# Side-chain changes in a nanobody against an Omnitrophota nucleotidyl transferase domain

This site asks a binder to cover hydrophobic leucine, phenylalanine and tryptophan side chains while accommodating the charged arginine, lysine and glutamate among them. The mostly helical surface belongs to a polymerase nucleotidyl transferase domain-containing protein from unclassified Candidatus Omnitrophota. All structures and binding effects here, however plausible, are computed rather than measured.

Target sequence: MAERRIEEAVNLIKGFLERRQIKVERVVIFGSYAKGNYTKDSDIDVGIVSESFEDKDIFQKAEMLKGLNWLLVERVNLPFDIVPISLEEWRQSSSLIVEFIKEGEVLSL

Starting nanobody (VHH): QVQLVESGGGLVQSGDSLRLSCTASGRDYDPEMAGWYRQAPGKRRELVADIDEDGDAPYADSVKGRFTISRDNTKDTVYLQMNSLKPEDTAVYYCNALGLENGKVYWGKGTQVTVSS

Predicted starting complex, target first:
């Protein structure tokens, strides 16, 4: 049940980004779900890696993704936590979240 | 299957207004995830306006204050009201929508808007 809805969510995320002309280098599922210790109270952590986030501050990234969380709540009814990551940030492991993702297990759907 | 048809384009004078319509047919699409884009010859397609849930739609800076996106309450038609048109608004205008079943993006064939001096 949750696996099918996560696949559905990833497809919707990719379509949303395509509509907004945000080039996606990588979509990763990480955190407790990726490690197999997910509970019903856990958020599903999703990293979006894109060169489109280069030189964007947190407010600009939020504006680029405006409506995505609502779409996922409306259509998938699962608790997602969306993390926008620039390609430079990803390649250089220049944030704690990127280090966490790269050192742990990830699922790519 | 989703089909989108734009209408309302034409040839107008600088300073005029036009209202574009985008009507969707078919099923399994999200009518709340629709937007307007435009492409001038030799240019990349660019965002004009995108509709969102709270009505605080993102607009391109070049059209802010002049263009307004809206949705019919019946939810099959999205409009773009274009006021104070300028020659640089000349382009083919497209709408798009998000397919709910597969996350696929559907585009219309476009409607030409030409603004003369």
């Amino acid at each position: 049940m949750a696996e099918r809805r996560i696949e559905e969510a990833v497809n919707l995320i990719k379509g949303f980004l395509e509509r907004r002309q945000i080039k996606v280098e990588r979509v990763v599922i990480f955190g407790s779900y990726a490690k197999g210790n997910y509970t019903k109270d856990s958020d599903i952590d999703v990293g979006i890696v894109s060169e489109s986030f280069e030189d964007k501050d947190i407010f600009q990234k939020a504006e680029m993704l405006k409506g995505l969380n609502w779409l996922l709540v409306e259509r998938v009814n699962l608790p997602f936590d969306i993390v926008p990551i620039s390609l430079e940030e990803w390649r250089q492991s220049s944030s704690l979240i990127v280090e966490f993702i790269k050192e742990g297990e990830v699922l790519s759907l | 299957q989703v089909q989108l048809v734009e209408s309302g384009g034409g040839l107008v004078q600088s300073g005029d207004s036009l209202r574009l319509s985008c009507t969707a047919s078919g099923r399994d699409y999200d009518p709340e995830m629709a937007g307007w884009y435009r492409q001038a010859p030799g240019k990349r397609r660019e965002l004009v306006a995108d509709i969102d849930e709270d009505g605080d739609a993102p607009y391109a800076d070049s059209v802010k204050g002049r263009f307004t996106i809206s949705r019919d309450n019946t939810k099959d038609t999205v409009y773009l009201q274009m006021n104070s048109l300028k020659p640089e608004d000349t382009a083919v205008y497209y709408c798009n929508a998000l397919g709910l079943e597969n996350g696929k993006v559907y585009w219309g064939k476009g409607t030409q808007v030409t603004v003369s001096s």

Numbering is sequential along each chain and follows no antibody scheme. Residues belong to the binder unless assigned to the target. Each trial modifies the incumbent, the best design so far, and is compared with it.

In the starting model, Met33 (CDR1) and Leu98 (CDR3) cover target Phe16, Gly15 and Leu71. Asp30 forms a salt bridge with target Arg75, Asp50 with target Arg19 and Arg20, and Asp56 with target Lys66.

## Trial 1. Positions 32 and 58

Computationally, the binder carrying Glu32 to Ala and Pro58 to Tyr binds unfavorably compared with the incumbent. Glu32 (CDR1) only grazes target Trp70, and Pro58 (CDR2) has no consistent partner. The variant cannot be placed reliably, and these sparse contacts do not explain the loss.

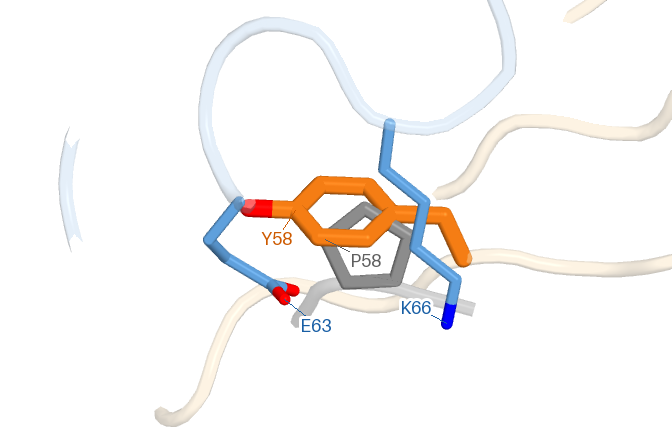
Pro58 to Tyr near target Glu63 and Lys66, with the old side chain gray, the new one orange and target residues blue. Only one of the repeated predictions is pictured each time, with dashes for its possible hydrogen bonds; some don't hold up in repeat predictions, and the text doesn't count them.

## Trial 2. Positions 33 and 58

With Met33 to Phe and Pro58 to Tyr, predicted binding is greatly diminished. Met33 lies against target Phe16 and makes a backbone hydrogen bond with target Arg19. Both changes add rigid rings, but without a dependable model of the complex, neither can be blamed individually.

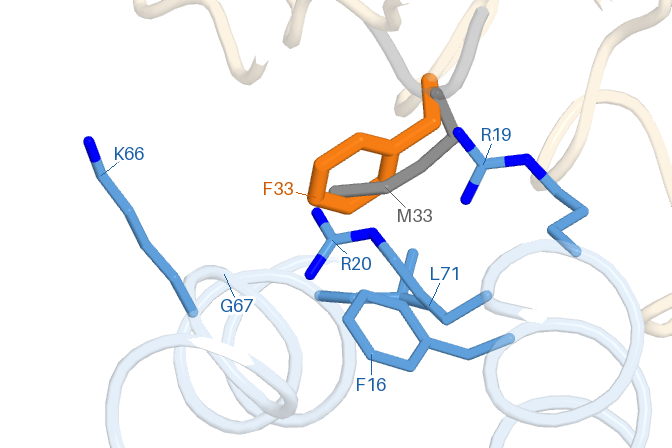
Met33 to Phe among target Phe16, Arg19 and Leu71.

## Trial 3. Positions 58 and 103

Pro58 to Tyr with Gly103 to Leu merits a look, because it is predicted to impair binding severely. Gly103 (CDR3) skims target Asn11, Leu12 and Gly15, and no clear binding mode survives. The loop may need glycine's small size or backbone freedom, although Tyr58 confounds that inference.

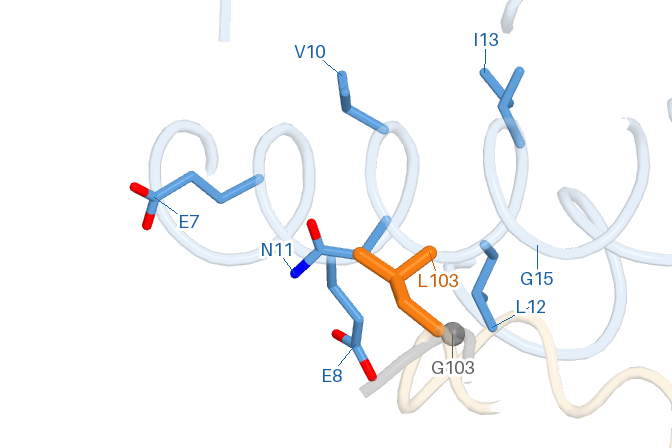
Gly103 to Leu, laid onto the incumbent's pose, near target Asn11, Leu12 and Gly15.

## Trial 4. Positions 96 and 105

If Asn96 to Trp and Val105 to Tyr are introduced, the computed verdict is a large impairment. In CDR3, Asn96 hydrogen-bonds to target Arg19, while Val105 rests on target Gly15, Glu18 and Arg19. The variant's placement is uncertain; two large rings may crowd this helix face while sacrificing a polar contact.

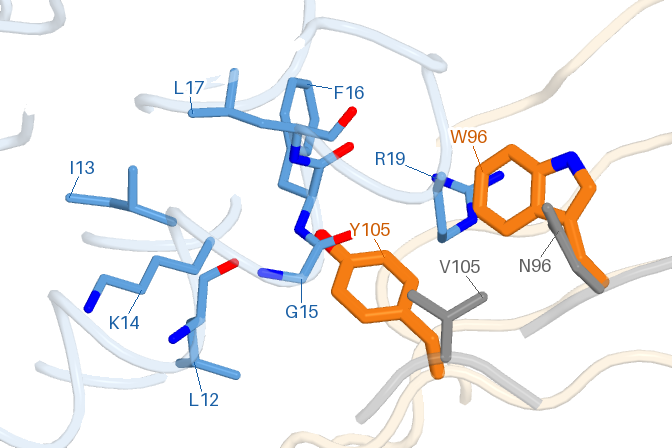
Asn96 to Trp and Val105 to Tyr, laid onto the incumbent's pose, beside target Gly15 and Arg19.

## Trial 5. Positions 33 and 53

As far as predicted binding goes, Met33 to Phe with Glu53 to Arg is neutral. Phe33 exchanges methionine's contacts with target Phe16 and Arg19 for packing on target Trp70 and Leu71. In CDR2, Arg53 leans on target Trp70 as glutamate does, suggesting that this contact depends on the side chain's carbon stem more than its charge.

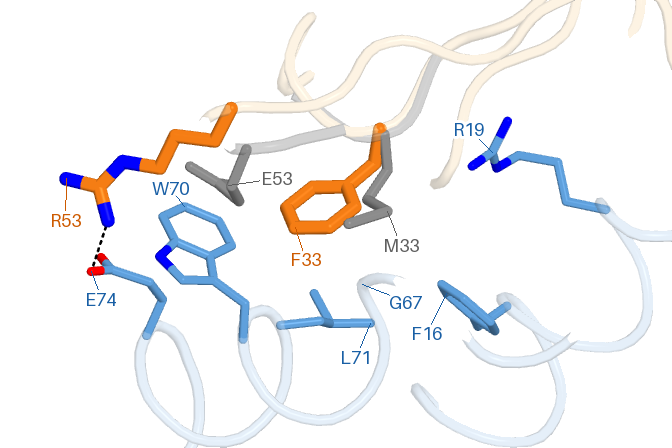
Met33 to Phe and Glu53 to Arg around target Phe16, Trp70 and Leu71.

## Trial 6. Positions 52 and 100

The binder carrying Asp52 to Ala and Leu100 to Tyr is computed to bind comparably to the incumbent. Ala52 (CDR2) gives up a faint contact with target Lys66, and Tyr100 (CDR3) takes over leucine's packing on target Arg75.

Tyr37 and Asp50 gain packing on target Arg19 and Arg20, respectively. Perhaps offsetting this, Met33 loses its backbone hydrogen bond and Glu32 approaches the like-charged target Glu74.

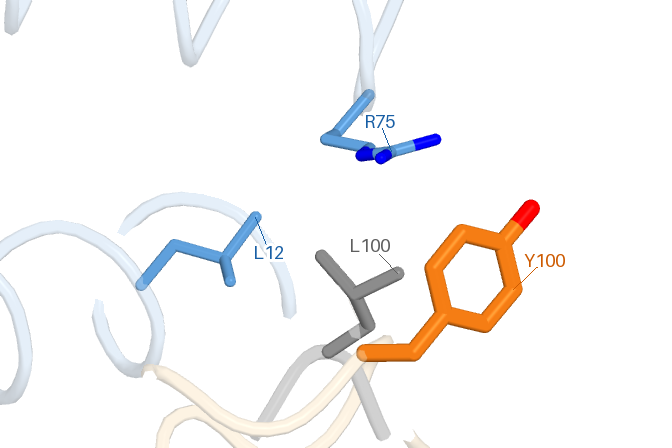
Leu100 to Tyr near target Leu12 and Arg75.

## Trial 7. Positions 32, 98 and 100

With Glu32 to Ala, Leu98 to Trp and Leu100 to Tyr, modelled binding is sharply diminished. Leu98 covers target Gly15 and Leu71, with Leu100 nearby on target Arg75. Enlarging both at once may overfill this stretch of CDR3, but no trustworthy structure emerges to test the idea.

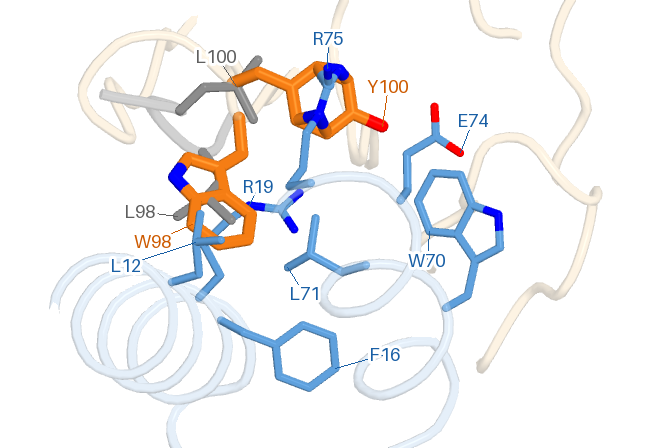
Leu98 to Trp and Leu100 to Tyr near target Phe16, Leu71 and Arg75.

## Trial 8. Positions 102 and 103

Asn102 to Thr with Gly103 to Leu deserves attention, because it is predicted to impair binding. Both original CDR3 residues only brush the target around its Asn11, yet the variant has no well-defined position. This second loss involving Leu103, now without Tyr58, strengthens the inference that loop shape matters here.

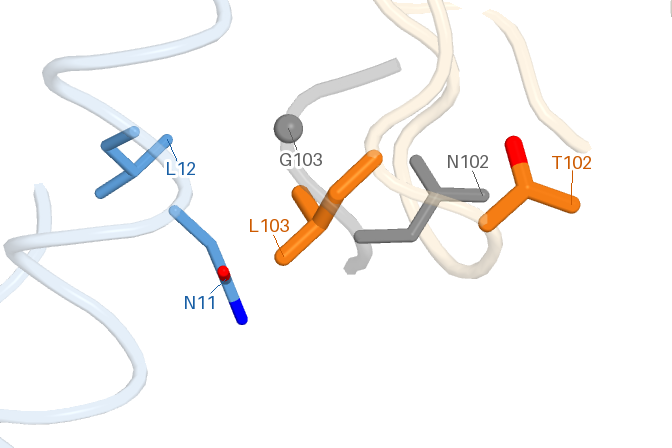
Asn102 to Thr and Gly103 to Leu beside target Asn11 and Leu12.

## Trial 9. Positions 34 and 52

If Ala34 to Met and Asp52 to Ala are introduced, the predicted verdict is improvement. Ala34 (CDR1) scarcely reaches target Arg19, whereas Met34 makes a backbone hydrogen bond with it, replacing that of Met33. Framework Tyr37 gains packing on the same arginine, and Ala52 drops the marginal contact with target Lys66.

Ala52 also appears in neutral trial 6, which hints at a role for Met34 without isolating it. Both changes enter the incumbent.

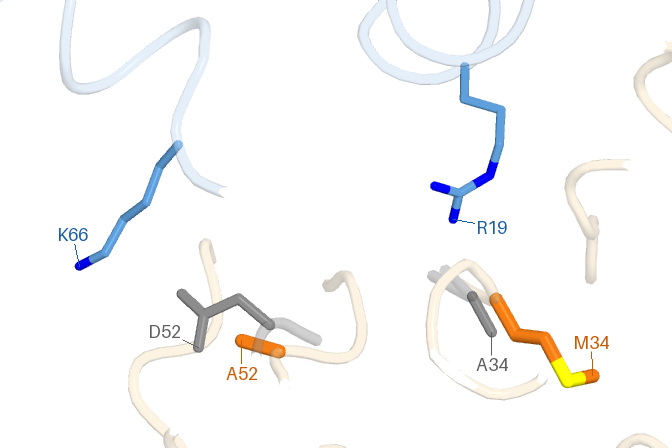
Ala34 to Met and Asp52 to Ala with target Arg19 and Lys66.

## Trial 10. Positions 33, 100 and 103

For computed binding, the combination of Met33 to Phe, Leu100 to Ile and Gly103 to Phe is highly detrimental. Met33 now covers target Phe16 and Leu71, and Leu100 still meets target Arg75. The variant cannot be positioned with confidence. Since Phe33 is tolerated in trial 5, suspicion leans toward CDR3, where Gly103 is again replaced.

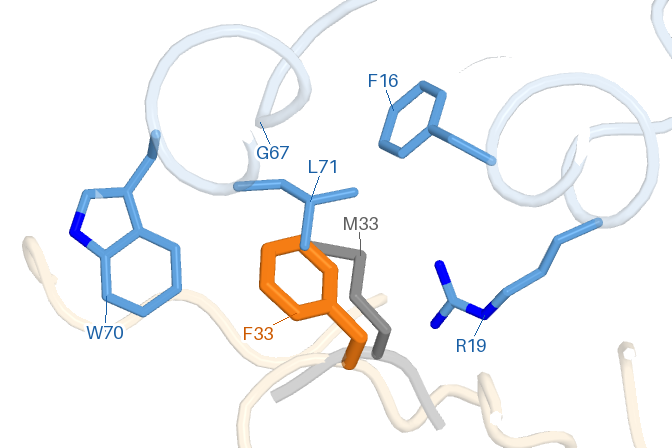
Met33 to Phe amid target Phe16, Trp70 and Leu71.

## Trial 11. Positions 50 and 56

Computationally, the binder carrying Asp50 to Ser and Asp56 to Tyr binds far less favorably than the incumbent. These CDR2 carboxylates pair with target Arg19 and Arg20, and with target Lys66, respectively. Neutral hydroxyls cannot form salt bridges, which plausibly explains why no stable arrangement is found.

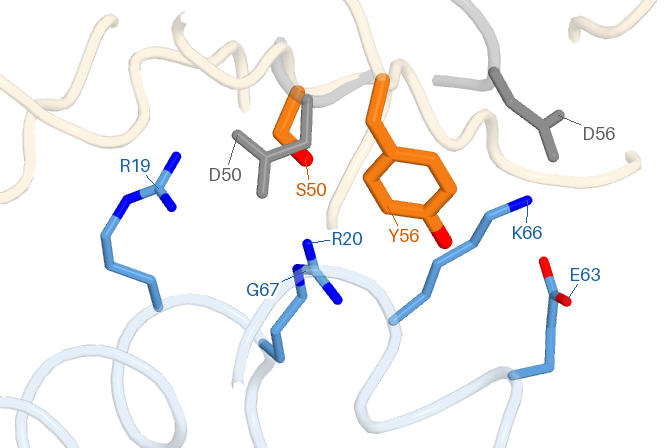
Asp50 to Ser and Asp56 to Tyr, laid onto the incumbent's pose, facing target Arg19, Arg20 and Lys66.

## Trial 12. Positions 100 and 103

With Leu100 to Tyr and Gly103 to Asp, expected binding is greatly diminished, and the complex is poorly defined. Tyr100 can pack on target Arg75, as trial 6 shows, so Asp103 is the likelier cause. Aliphatic, aromatic and acidic replacements have all accompanied losses, suggesting that the position near target Asn11 and Leu12 needs glycine itself.

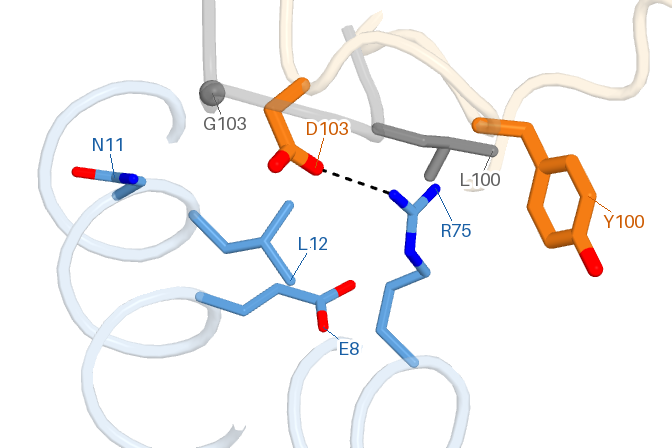
Leu100 to Tyr and Gly103 to Asp near target Asn11, Leu12 and Arg75.

## Trial 13. Positions 50 and 56

Asp50 to Tyr with Asp56 to Lys is worth examining, because it is predicted to impair binding severely. The salt bridges to target Arg19, Arg20 and Lys66 again lose their acidic partners, and no credible placement remains. Lys56 may add repulsion, although trial 11 suggests that removing both acids is enough.

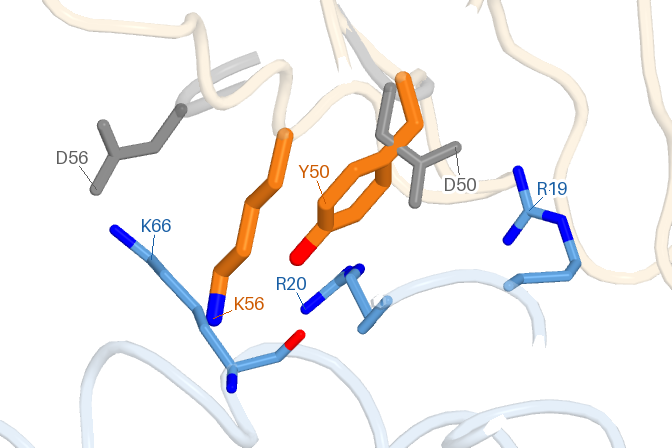
Asp50 to Tyr and Asp56 to Lys, laid onto the incumbent's pose, opposite target Arg19, Arg20 and Lys66.

## Trial 14. Positions 100, 102 and 105

If Leu100 to Val, Asn102 to Asp and Val105 to Phe are introduced, the modelled verdict is a large impairment. The changes shorten the side chain on target Arg75, add charge near target Asn11, and put a ring where valine meets target Gly15, Glu18 and Arg19. The binding mode is unresolved, but as in trial 4, an aromatic at 105 may be too bulky.

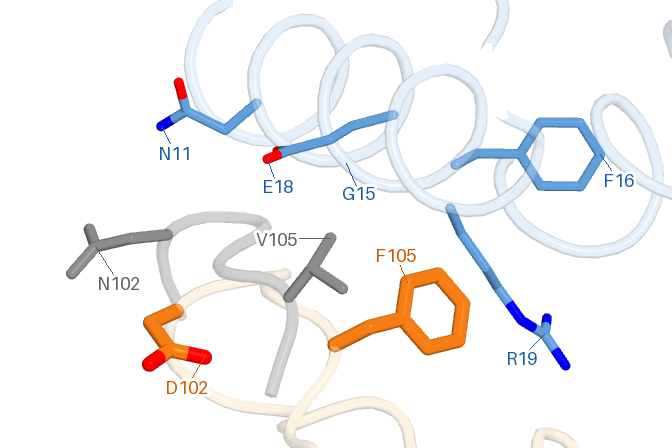
Asn102 to Asp and Val105 to Phe along target Asn11, Gly15, Glu18 and Arg19.

## Trial 15. Positions 32 and 54

As far as predicted binding goes, Glu32 to Ala with Asp54 to Asn is beneficial. Glu32 packs on target Trp70 in the incumbent, while Ala32 lightly touches target Leu12, Leu71 and Arg75. Asp54 (CDR2) has no regular partner, but Asn54 packs on target Glu74 and forms a backbone hydrogen bond with it. Removing two negative charges probably eases the approach to this glutamate.

The binder shifts, bringing Met33 against target Arg19, Leu47 against target Arg20, and Glu53 near the like-charged target Glu74. It loses the Asp56 salt bridge, Leu98 packing on target Leu71 and Val105 packing on target Arg19. Both changes are carried forward.

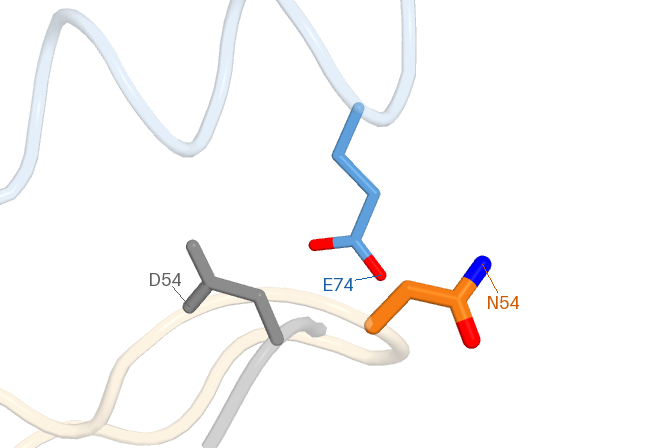
Asp54 to Asn at target Glu74, with the previous binder laid onto the new pose.

## Trial 16. Positions 33, 58 and 98

The binder carrying Met33 to Phe, Pro58 to Tyr and Leu98 to Trp is computed to bind favorably compared with the incumbent. Phe33 keeps target Phe16 and Leu71, leaves target Arg19, and adds target Gly67 and Trp70. Trp98 keeps target Gly15 and Phe16, trading target Leu12 for Arg19 and Leu71. The rings thus appear to cover the hydrophobic patch jointly. Tyr58 lies on target Arg20 and Glu63, whereas proline rests on target Lys66.

The binder moves again. Asp30 and Leu47 gain backbone hydrogen bonds with target Arg75 and Gln21, respectively, and Ala32 meets target Trp70. Target Arg19 loses Tyr37 packing and its Asp50 salt bridge, and Asn54 stops packing on target Glu74.

All three changes are kept. Each also appears in an earlier losing variant, so their value probably depends on the surrounding sequence and orientation.

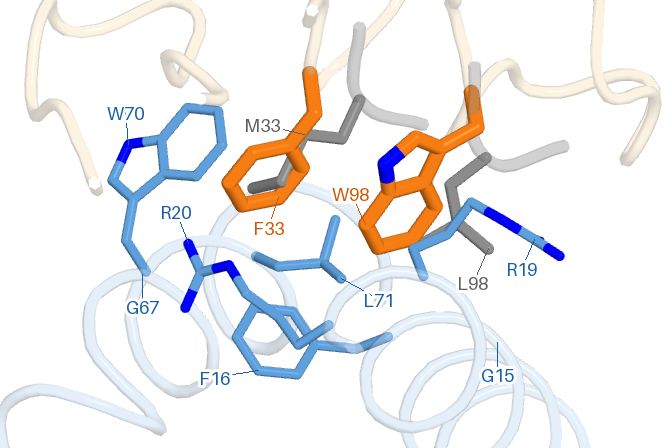
Met33 to Phe and Leu98 to Trp against target Gly15, Phe16, Arg19, Trp70 and Leu71.

## Trial 17. Positions 50 and 58

With Asp50 to Tyr and Tyr58 to Leu, predicted binding is sharply diminished, and no convincing complex forms. Both original residues pack on target Arg20, and Asp50 also pairs with its charge. Removing the carboxylate and the ring together probably leaves that arginine poorly matched.

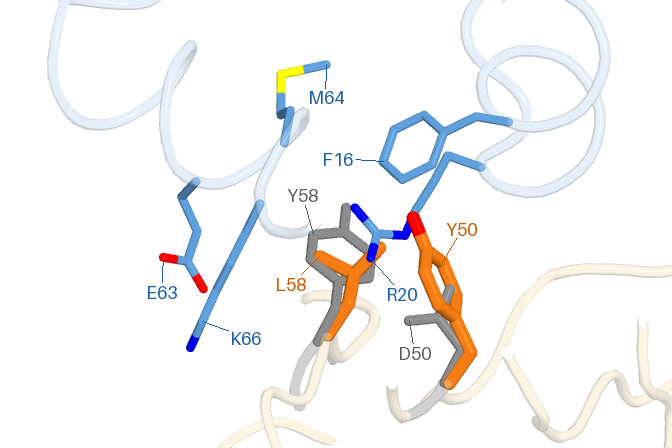
Asp50 to Tyr and Tyr58 to Leu, laid onto the incumbent's pose, near target Arg20 and Glu63.

## Trial 18. Positions 53, 100 and 101

Glu53 to Arg with Leu100 to Tyr and Glu101 to Asp merits a look, because it is predicted to impair binding. Arg53 stays on target Trp70 and replaces a like-charge approach to target Glu74 with a salt bridge. In CDR3, Tyr100 grazes target Arg75, where leucine has no lasting contact, and position 101 remains unengaged.

Asp50 and Asn96 regain their polar bonds to target Arg19, while Asp30 loses its backbone hydrogen bond with target Arg75. These largely attractive changes in contact do not explain the decline.

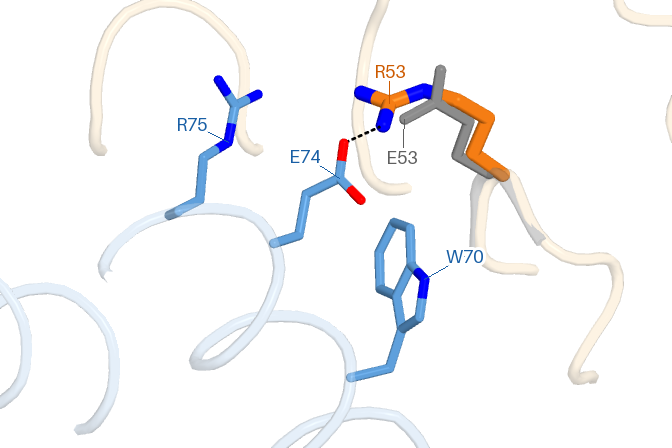
Glu53 to Arg beside target Trp70, Glu74 and Arg75.

## The final design and the target's preferences

The best design is that of trial 16, which combines Ala32, Phe33, Met34, Ala52, Asn54, Tyr58 and Trp98. It is predicted to bind far better than the start, with moderate confidence in the modelled interface.

Final sequence: QVQLVESGGGLVQSGDSLRLSCTASGRDYDPAFMGWYRQAPGKRRELVADIAENGDAYYADSVKGRFTISRDNTKDTVYLQMNSLKPEDTAVYYCNAWGLENGKVYWGKGTQVTVSS

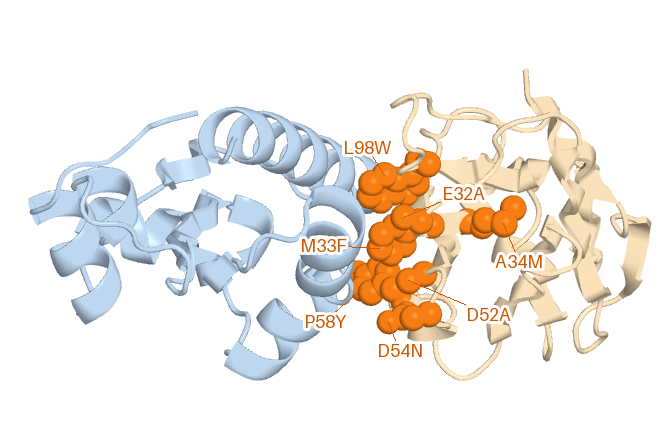
The final complex, with the target pale blue, the binder pale orange and side chains that differ from the start as orange spheres.

The predictions favor an aromatic center, with Phe33 and Trp98 sharing target Phe16 and Leu71. They also favor small or neutral residues at 32, 52 and 54, which join Phe33 and Glu53 around target Trp70, close to the acidic target Glu74. On the basic side, they favor an acid at 50 and a ring at 58, both against target Arg20, with Asp56 packed on target Lys66.

Hydrogen bonds involving backbone atoms secure the rim: Tyr37 to target Arg19, Arg45 and Leu47 to target Gln21, Ala57 to target Lys66, and Asp30 and Gly99 to target Arg75.

The predictions argue against replacing Asp50 or Gly103, placing aromatics at 105, or assuming that an added salt bridge guarantees a gain. Because every trial combines changes, these preferences are inferences about combinations, and the aromatic center is favored only once CDR1 and CDR2 have shed acidic side chains.